# Designing a minibinder against a PilZ domain protein

The target is a PilZ domain-containing protein from Bacillaceae.

Target sequence: MRYNRNESFRYQLTDFIDATFTVKVDEATLSRKGHAFINNISPNGLRFRTEYDLPADDTRLLLQLQFHLNRREIVMPGHISWKEKIGNQYEYGFEGTGNKEAKQQIIRGLKELSRIENKETP

Starting binder: QPMSLREAYRLFKRRARRWRRKVREAIASGAPPGVLAAAVAELERAKRIIRILEGLTSFFNTDLSGVQ

Computed backbone of the complex, before any changes:
Amino acid sequence: MRYNRNESFRYQLTDFIDATFTVKVDEATLSRKGHAFINNISPNGLRFRTEYDLPADDTRLLLQLQFHLNRREIVMPGHISWKEKIGNQYEYGFEGTGNKEAKQQIIRGLKELSRIENKETP
Amino acid sequence: QPMSLREAYRLFKRRARRWRRKVREAIASGAPPGVLAAAVAELERAKRIIRILEGLTSFFNTDLSGVQ
């Protein structure tokens, strides 16, 4: 897989990636962490599932997701762009707001993950 | 430093009261339209944040009833 900076580029995961998130509203970081599973990721955003019902209609709700791509720790700040209820869980579209350096860390992590998956494919 | 949902709710409720007062003062004093519009925008921003915090009560398992 080759990275493409176009928004249409998405890395589809074979397994979910475990993530935690914190919530920030305006300048206030709130004290609770949530748990989520990432099933689709690109340098510009991701899809995640969680049991938590979060408001999805205002970009002033910011989330900061923390997860690993291979062994690389990623912190992706951003906001929810859409929400879908799936059974007892919710799936969210998440649009990242990180700077160029943060996106480069994601790109590096995705390249590392792609190399591992290619080596493990018969 | 992280704050609780209740602390954040108090903060933005207080901010909304402050900007509501500034809007009233701008109207009473005949402030320029740009000054009034800026104060209204800040009030609406605080009100939007309050609605977001109200939408987080289930995630935080927190009751906001009775918070001023």
């Amino acid at each position: 897989m080759r990275y493409n900076r176009n928004e249409s580029f998405r890395y589809q995961l074979t397994d979910f990636i475990d993530a935690t998130f914190t919530v920030k509203v305006d300048e206030a970081t709130l004290s609770r962490k949530g748990h989520a599973f990432i099933n689709n990721i690109s340098p510009n955003g991701l899809r995640f599932r969680t049991e938590y019902d979060l408001p999805a209609d205002d970009t002033r709700l910011l989330l900061q997701l923390q997860f690993h791509l291979n062994r690389r720790e990623i912190v992706m700040p951003g906001h929810i762009s859409w929400k879908e209820k799936i059974g007892n869980q919710y799936e969210y579209g998440f649009e990242g707001t990180g700077n160029k350096e943060a996106k480069q860390q994601i790109i590096r992590g995705l390249k590392e993950l792609s190399r591992i998956e290619n080596k493990e494919t018969p | 430093q992280p704050m609780s949902l209740r602390e954040a709710y108090r903060l933005f409720k207080r901010r909304a009261r402050r900007w509501r007062r500034k809007v009233r003062e701008a109207i009473a004093s005949g402030a320029p339209p740009g000054v009034l519009a800026a104060a209204v925008a800040e009030l609406e921003r605080a009100k939007r944040i309050i609605r977001i915090l109200e939408g987080l009560t289930s995630f935080f398992n927190t009751d906001l009833s009775g918070v001023q």

Every structure here, and every verdict on whether a substitution helps, harms or leaves binding alone, is computed rather than measured.

## Variant 1

Problem: The binder's I49, in helix 2, rests against target V25 and D26. What does I49L do?

Solution: It gives a better predicted binder, which becomes the incumbent. L49 keeps both contacts and reaches target R60, while binder F12 gains target V25 and binder F60 gains target V23. Leucine's different branching may improve the fit.

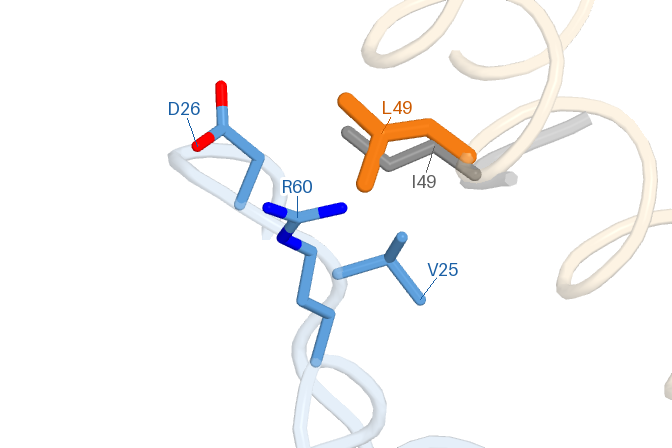
I49L beside target V25, D26 and R60, with the old side chain gray, the new one orange and target residues blue. Only one of the repeated predictions is pictured each time, with dashes for its possible hydrogen bonds; the description keeps to bonds found in a majority of the models.

## Variant 2

Problem: In helix 2, L53 touches target V25, L56 meets target P55 and L61, and F59 nestles among target F21, V23, R32, G34, Y52 and L54. How does L53F/L56M/F59M fare?

Solution: It underperforms badly in silico. The binder sits differently, with no stable contact at these positions. Reshaping three hydrophobic side chains probably spoils their joint fit.

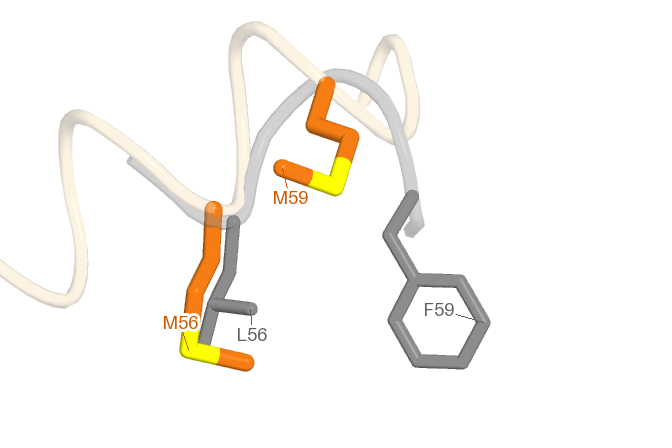
F59M and L56M, with the old binder laid onto the new pose.

## Variant 3

Problem: Binder F60, in helix 2, lies against target V23, L30 and R32. What follows from F60M?

Solution: A far poorer predicted binder results. The pose changes and M60 has no lasting partner, suggesting that the ring helps seat this incumbent.

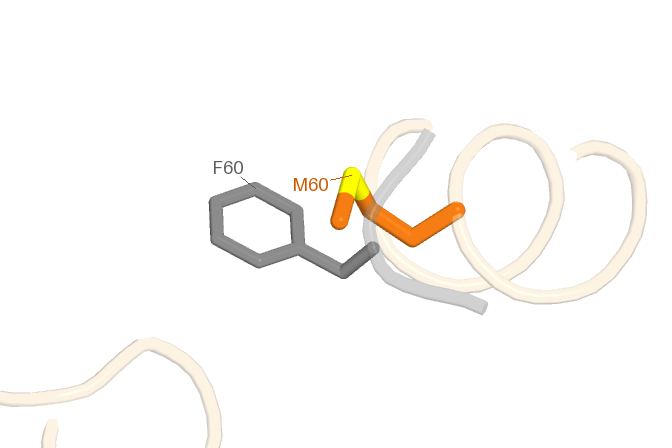
F60M, with the old binder superimposed on the new pose.

## Variant 4

Problem: I52, in helix 2, contacts target V25, D58, R60 and L61. What happens with I52R?

Solution: In silico, it falls far behind the incumbent. The binder repositions, leaving R52 disengaged. A long, charged side chain probably suits neither the hydrophobic neighbours nor the target's positive R60.

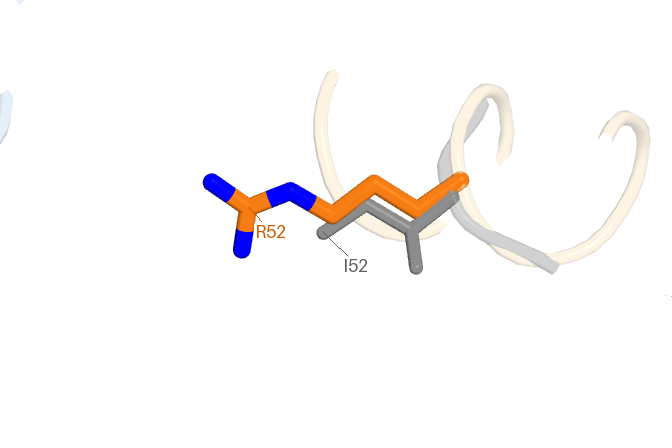
I52R, with the old binder overlaid on the new pose.

## Variant 5

Problem: In the binder's opening loop, P2 touches target S31 and S4 grazes target L30 and S31. Binder F59 occupies the patch around target F21 and Y52. What of P2F/S4H/F59W?

Solution: This is a much poorer predicted binder. It docks differently, and none of the new residues holds a contact. Tryptophan may be too bulky, but its effect is not isolated.

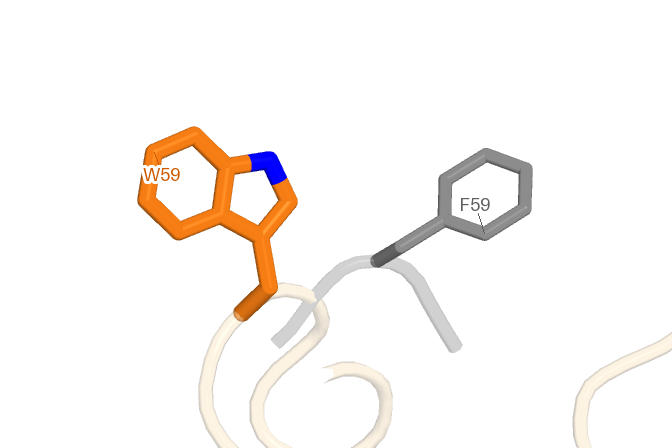
F59W, with the old binder laid onto the new pose.

## Variant 6

Problem: R48, in helix 2, forms a salt bridge with target D58 but lies near the like-charged target R60. How does the charge reversal R48E compare?

Solution: Predicted binding is about level, and the incumbent stays. E48 pairs with R60 instead, so one salt bridge seems to replace another.

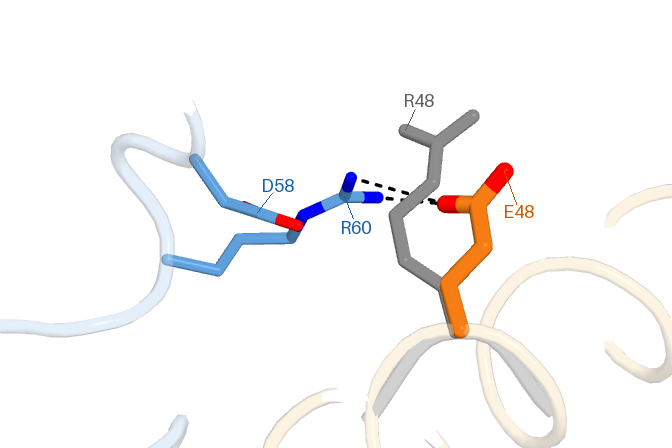
R48E with target D58 and R60.

## Variant 7

Problem: In helix 1, L11 brushes target E27 and F12 covers target V25, D26 and A28. Binder L49 meets target V25, D26 and R60. What does L11F/F12V/L49F bring?

Solution: It underperforms heavily in silico. The pose shifts, all three positions disengage, and the salt bridges from binder R15 to target E27 and binder R48 to target D58 vanish. Redistributing bulk may unseat the helices.

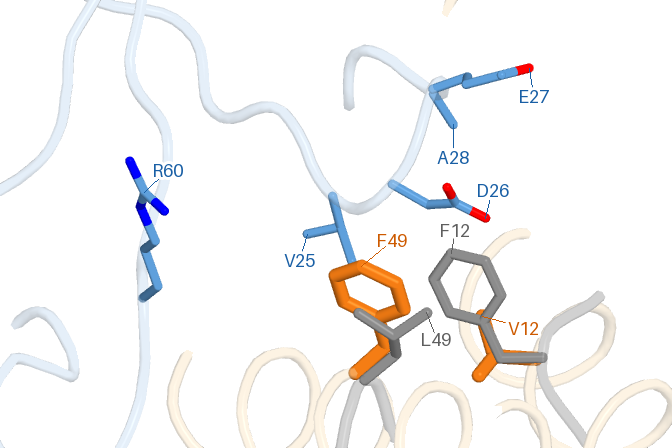
L49F and F12V with target V25, D26, E27, A28 and R60.

## Variant 8

Problem: R15, in helix 1, forms salt bridges with target D26 and E27. What is the effect of R15H?

Solution: The variant is a far poorer predicted binder. Both bridges go, as does binder F12's contact with target V25. Histidine, shorter and mostly neutral, presumably cannot serve this acidic pair.

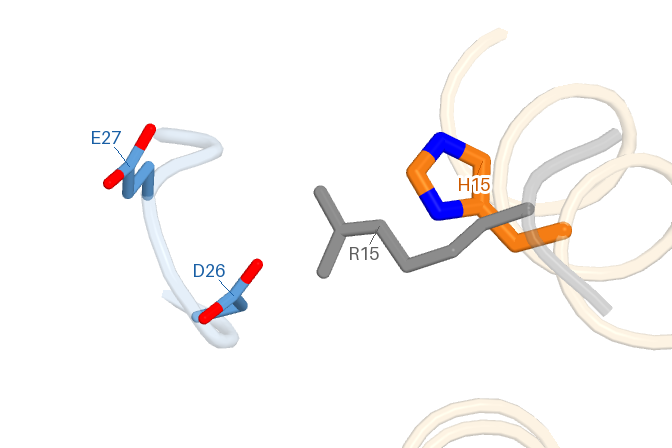
R15H with target D26 and E27.

## Variant 9

Problem: G55, in helix 2, only skims target D53 and P55. Does G55R change anything?

Solution: It roughly ties in silico and is not kept. R55 leans on target P55 and forms a salt bridge with target D57, but binder F59 and F60 both lose target V23. Gains and losses may cancel.

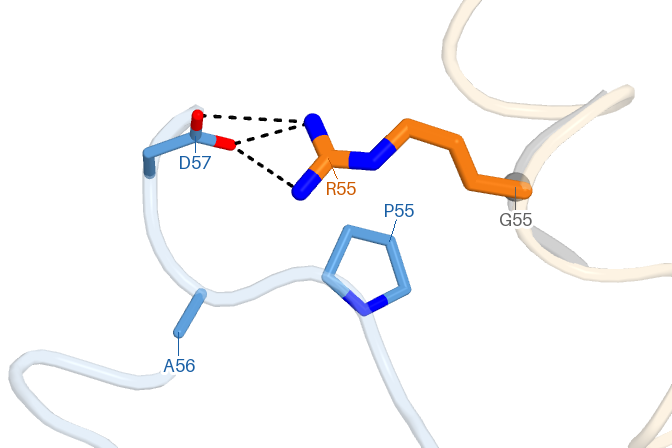
G55R with target P55, A56 and D57.

## Variant 10

Problem: Binder R15 pairs with target D26 and E27. How does R15M, with its long, flexible side chain, perform?

Solution: It greatly underperforms the incumbent in silico. The pose changes and M15 finds no stable partner. Together with R15H, this suggests that the positive charge matters.

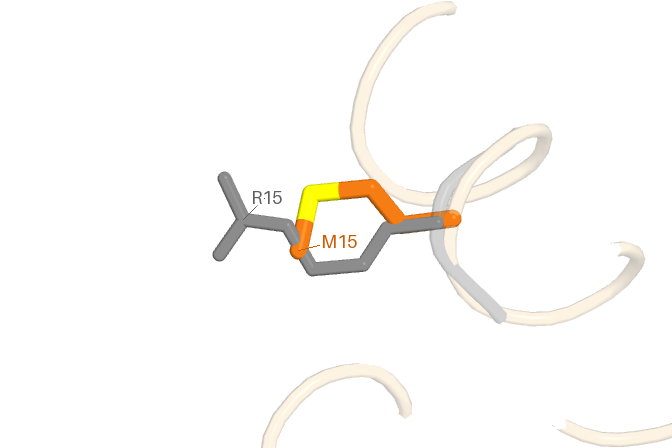
R15M, with the old binder superimposed on the new pose.

## Variant 11

Problem: Binder F59 contacts the patch containing target F21, V23, Y52 and L54, and makes a backbone hydrogen bond with target R32. What does F59M do alone?

Solution: It yields a much poorer predicted binder. The binder relocates and these contacts disappear. This partly aromatic patch probably prefers a flat, rigid phenyl ring to a flexible chain.

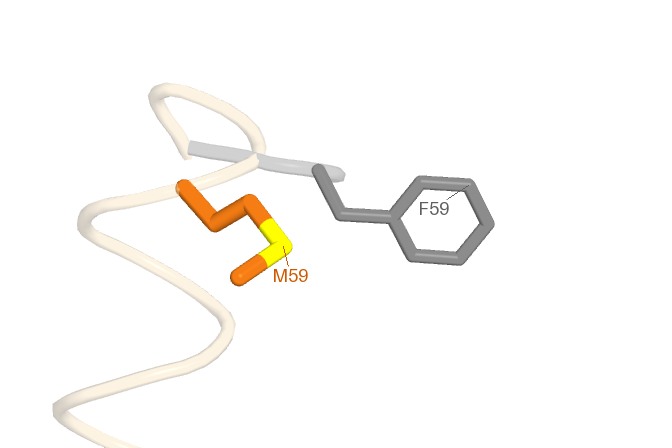
F59M, with the old binder overlaid on the new pose.

## Variant 12

Problem: Binder P2 touches target S31, while M3 rests on target A28 and shares backbone hydrogen bonds with target T29 and S31. K22, in helix 1, has no regular target partner. What about P2R/M3N/K22L?

Solution: In silico, it underperforms by a wide margin. The pose differs and none of the three engages. Replacing P2 and M3 may disturb the loop shape needed for backbone pairing, though K22L could contribute.

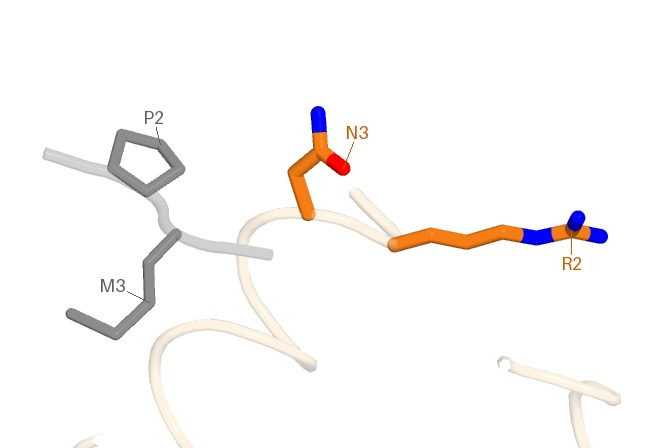
M3N and P2R, with the old binder laid onto the new pose.

## Variant 13

Problem: Binder Q1 grazes target T29, F12 covers target V25, D26 and A28, and G55 skims target D53 and P55. Where does Q1V/F12M/G55S land?

Solution: It is a far poorer predicted binder. V1 is disengaged, M12 keeps only target D26, and S55 touches target P55. Binder R15 loses target E27, and binder F60 loses target V23. The missing ring at 12 is a plausible but unisolated cause.

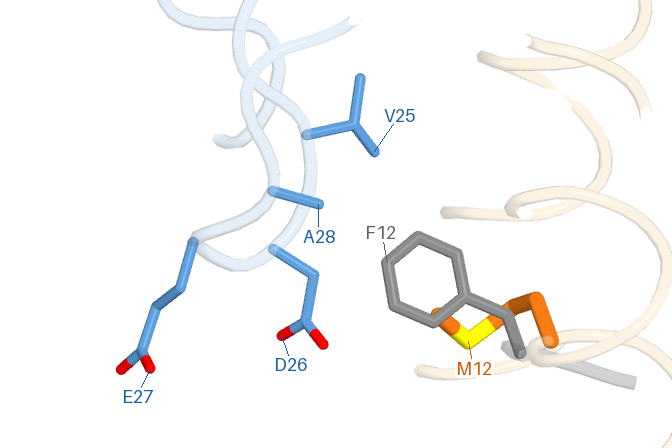
F12M with target V25, D26, E27 and A28.

## Variant 14

Problem: Binder F12 and L53 both touch target V25, and F59 sits by target F21 and Y52. What comes of F12P/L53F/F59D?

Solution: The variant underperforms severely in silico. It cannot be placed reliably, so contacts offer no explanation. Proline may disrupt helix 1, and aspartate is likely costly to bury.

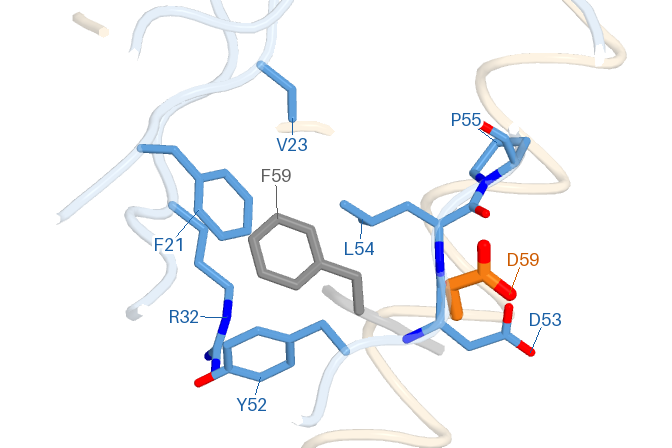
F59D, with the variant laid onto the earlier pose, beside target residues including F21, V23, Y52 and L54.

## Variant 15

Problem: Binder S4 brushes target L30 and S31, R48 meets target D58 and R60, and F59 fills the target's hydrophobic patch. How does S4N/R48K/F59N do?

Solution: The result is a much poorer predicted binder. In a different pose, N4 meets target K24, V25 and D26, K48 is disengaged, and N59 retains only target Y52. A small polar residue at 59 is the likeliest cause, though not separately tested.

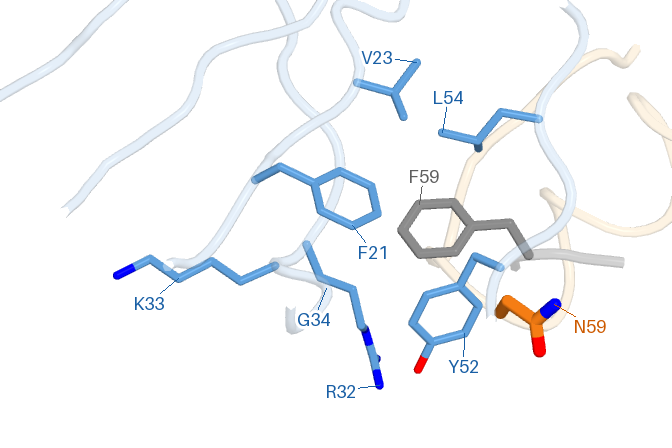
F59N with target residues including F21, V23, R32, Y52 and L54.

## Variant 16

Problem: Binder R48 lies by both target D58, which attracts it, and target R60, which repels it. What does R48S do?

Solution: It outperforms the incumbent in silico and replaces it. S48 hydrogen-bonds to R60. A small, neutral hydroxyl group probably relieves the repulsion without placing a negative charge near D58, as glutamate would.

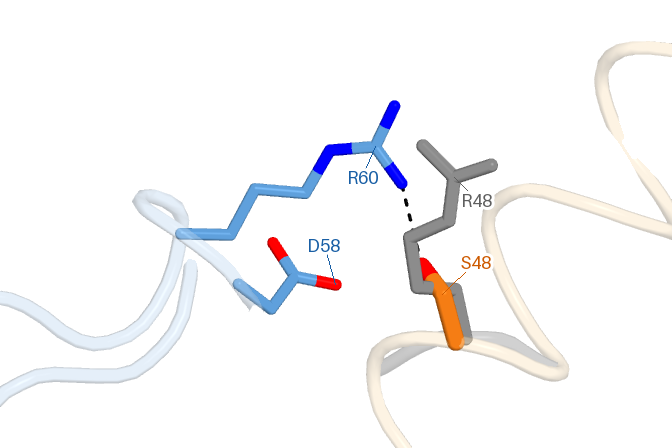
R48S with target D58 and R60.

## Variant 17

Problem: In helix 2, L49 touches target V25, D26 and R60, E54 has no regular partner, and F60 meets target V23, L30 and R32. What happens with L49S/E54R/F60M?

Solution: This is a better predicted binder, and all three substitutions are kept. S49 hydrogen-bonds to target R60, R54 remains unengaged, and M60 holds target L30 and R32. Binder L53 gains target L30, and binder F12 trades target V25 for E27. F60M alone is very damaging in variant 3, so its effect apparently depends on the surrounding sequence. No single substitution can be credited.

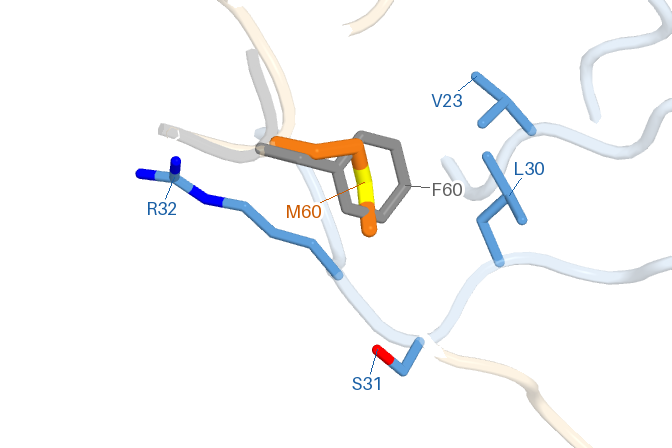
F60M with target V23, L30, S31 and R32.

## What the target wants

Variant 17 is the best overall. It carries R48S/I49S/E54R/F60M relative to the start and is a far better predicted binder, with a confidently modelled interface.

Final binder: QPMSLREAYRLFKRRARRWRRKVREAIASGAPPGVLAAAVAELERAKSSIRILRGLTSFMNTDLSGVQ

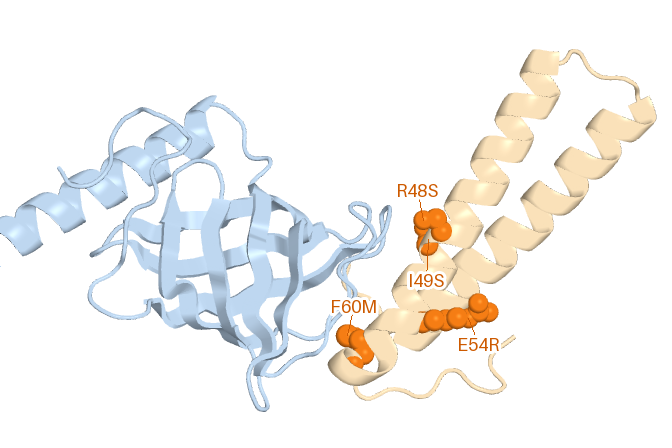
The final complex, with the target pale blue, the binder pale orange and side chains that differ from the start as orange spheres.

The predictions favor a hydrophobic face on helix 2. Phenylalanine at 59 fills the patch around target F21, V23, Y52 and L54, while binder I52, L53 and L56 cover target V25, L30, P55 and L61. Position 60 takes phenylalanine or, in the final sequence, methionine.

Opposite target D26 and E27, the predictions favor F12 and the positive R15, with binder P2 and M3 lying along target A28 to S31. Near target D58 and R60, they favor small hydrogen-bonding side chains at 48 and, less certainly, 49.

They argue against replacing F59, removing the charge at 15 or putting arginine at 52. A new salt bridge brings no clear predicted gain here when other contacts are lost in exchange.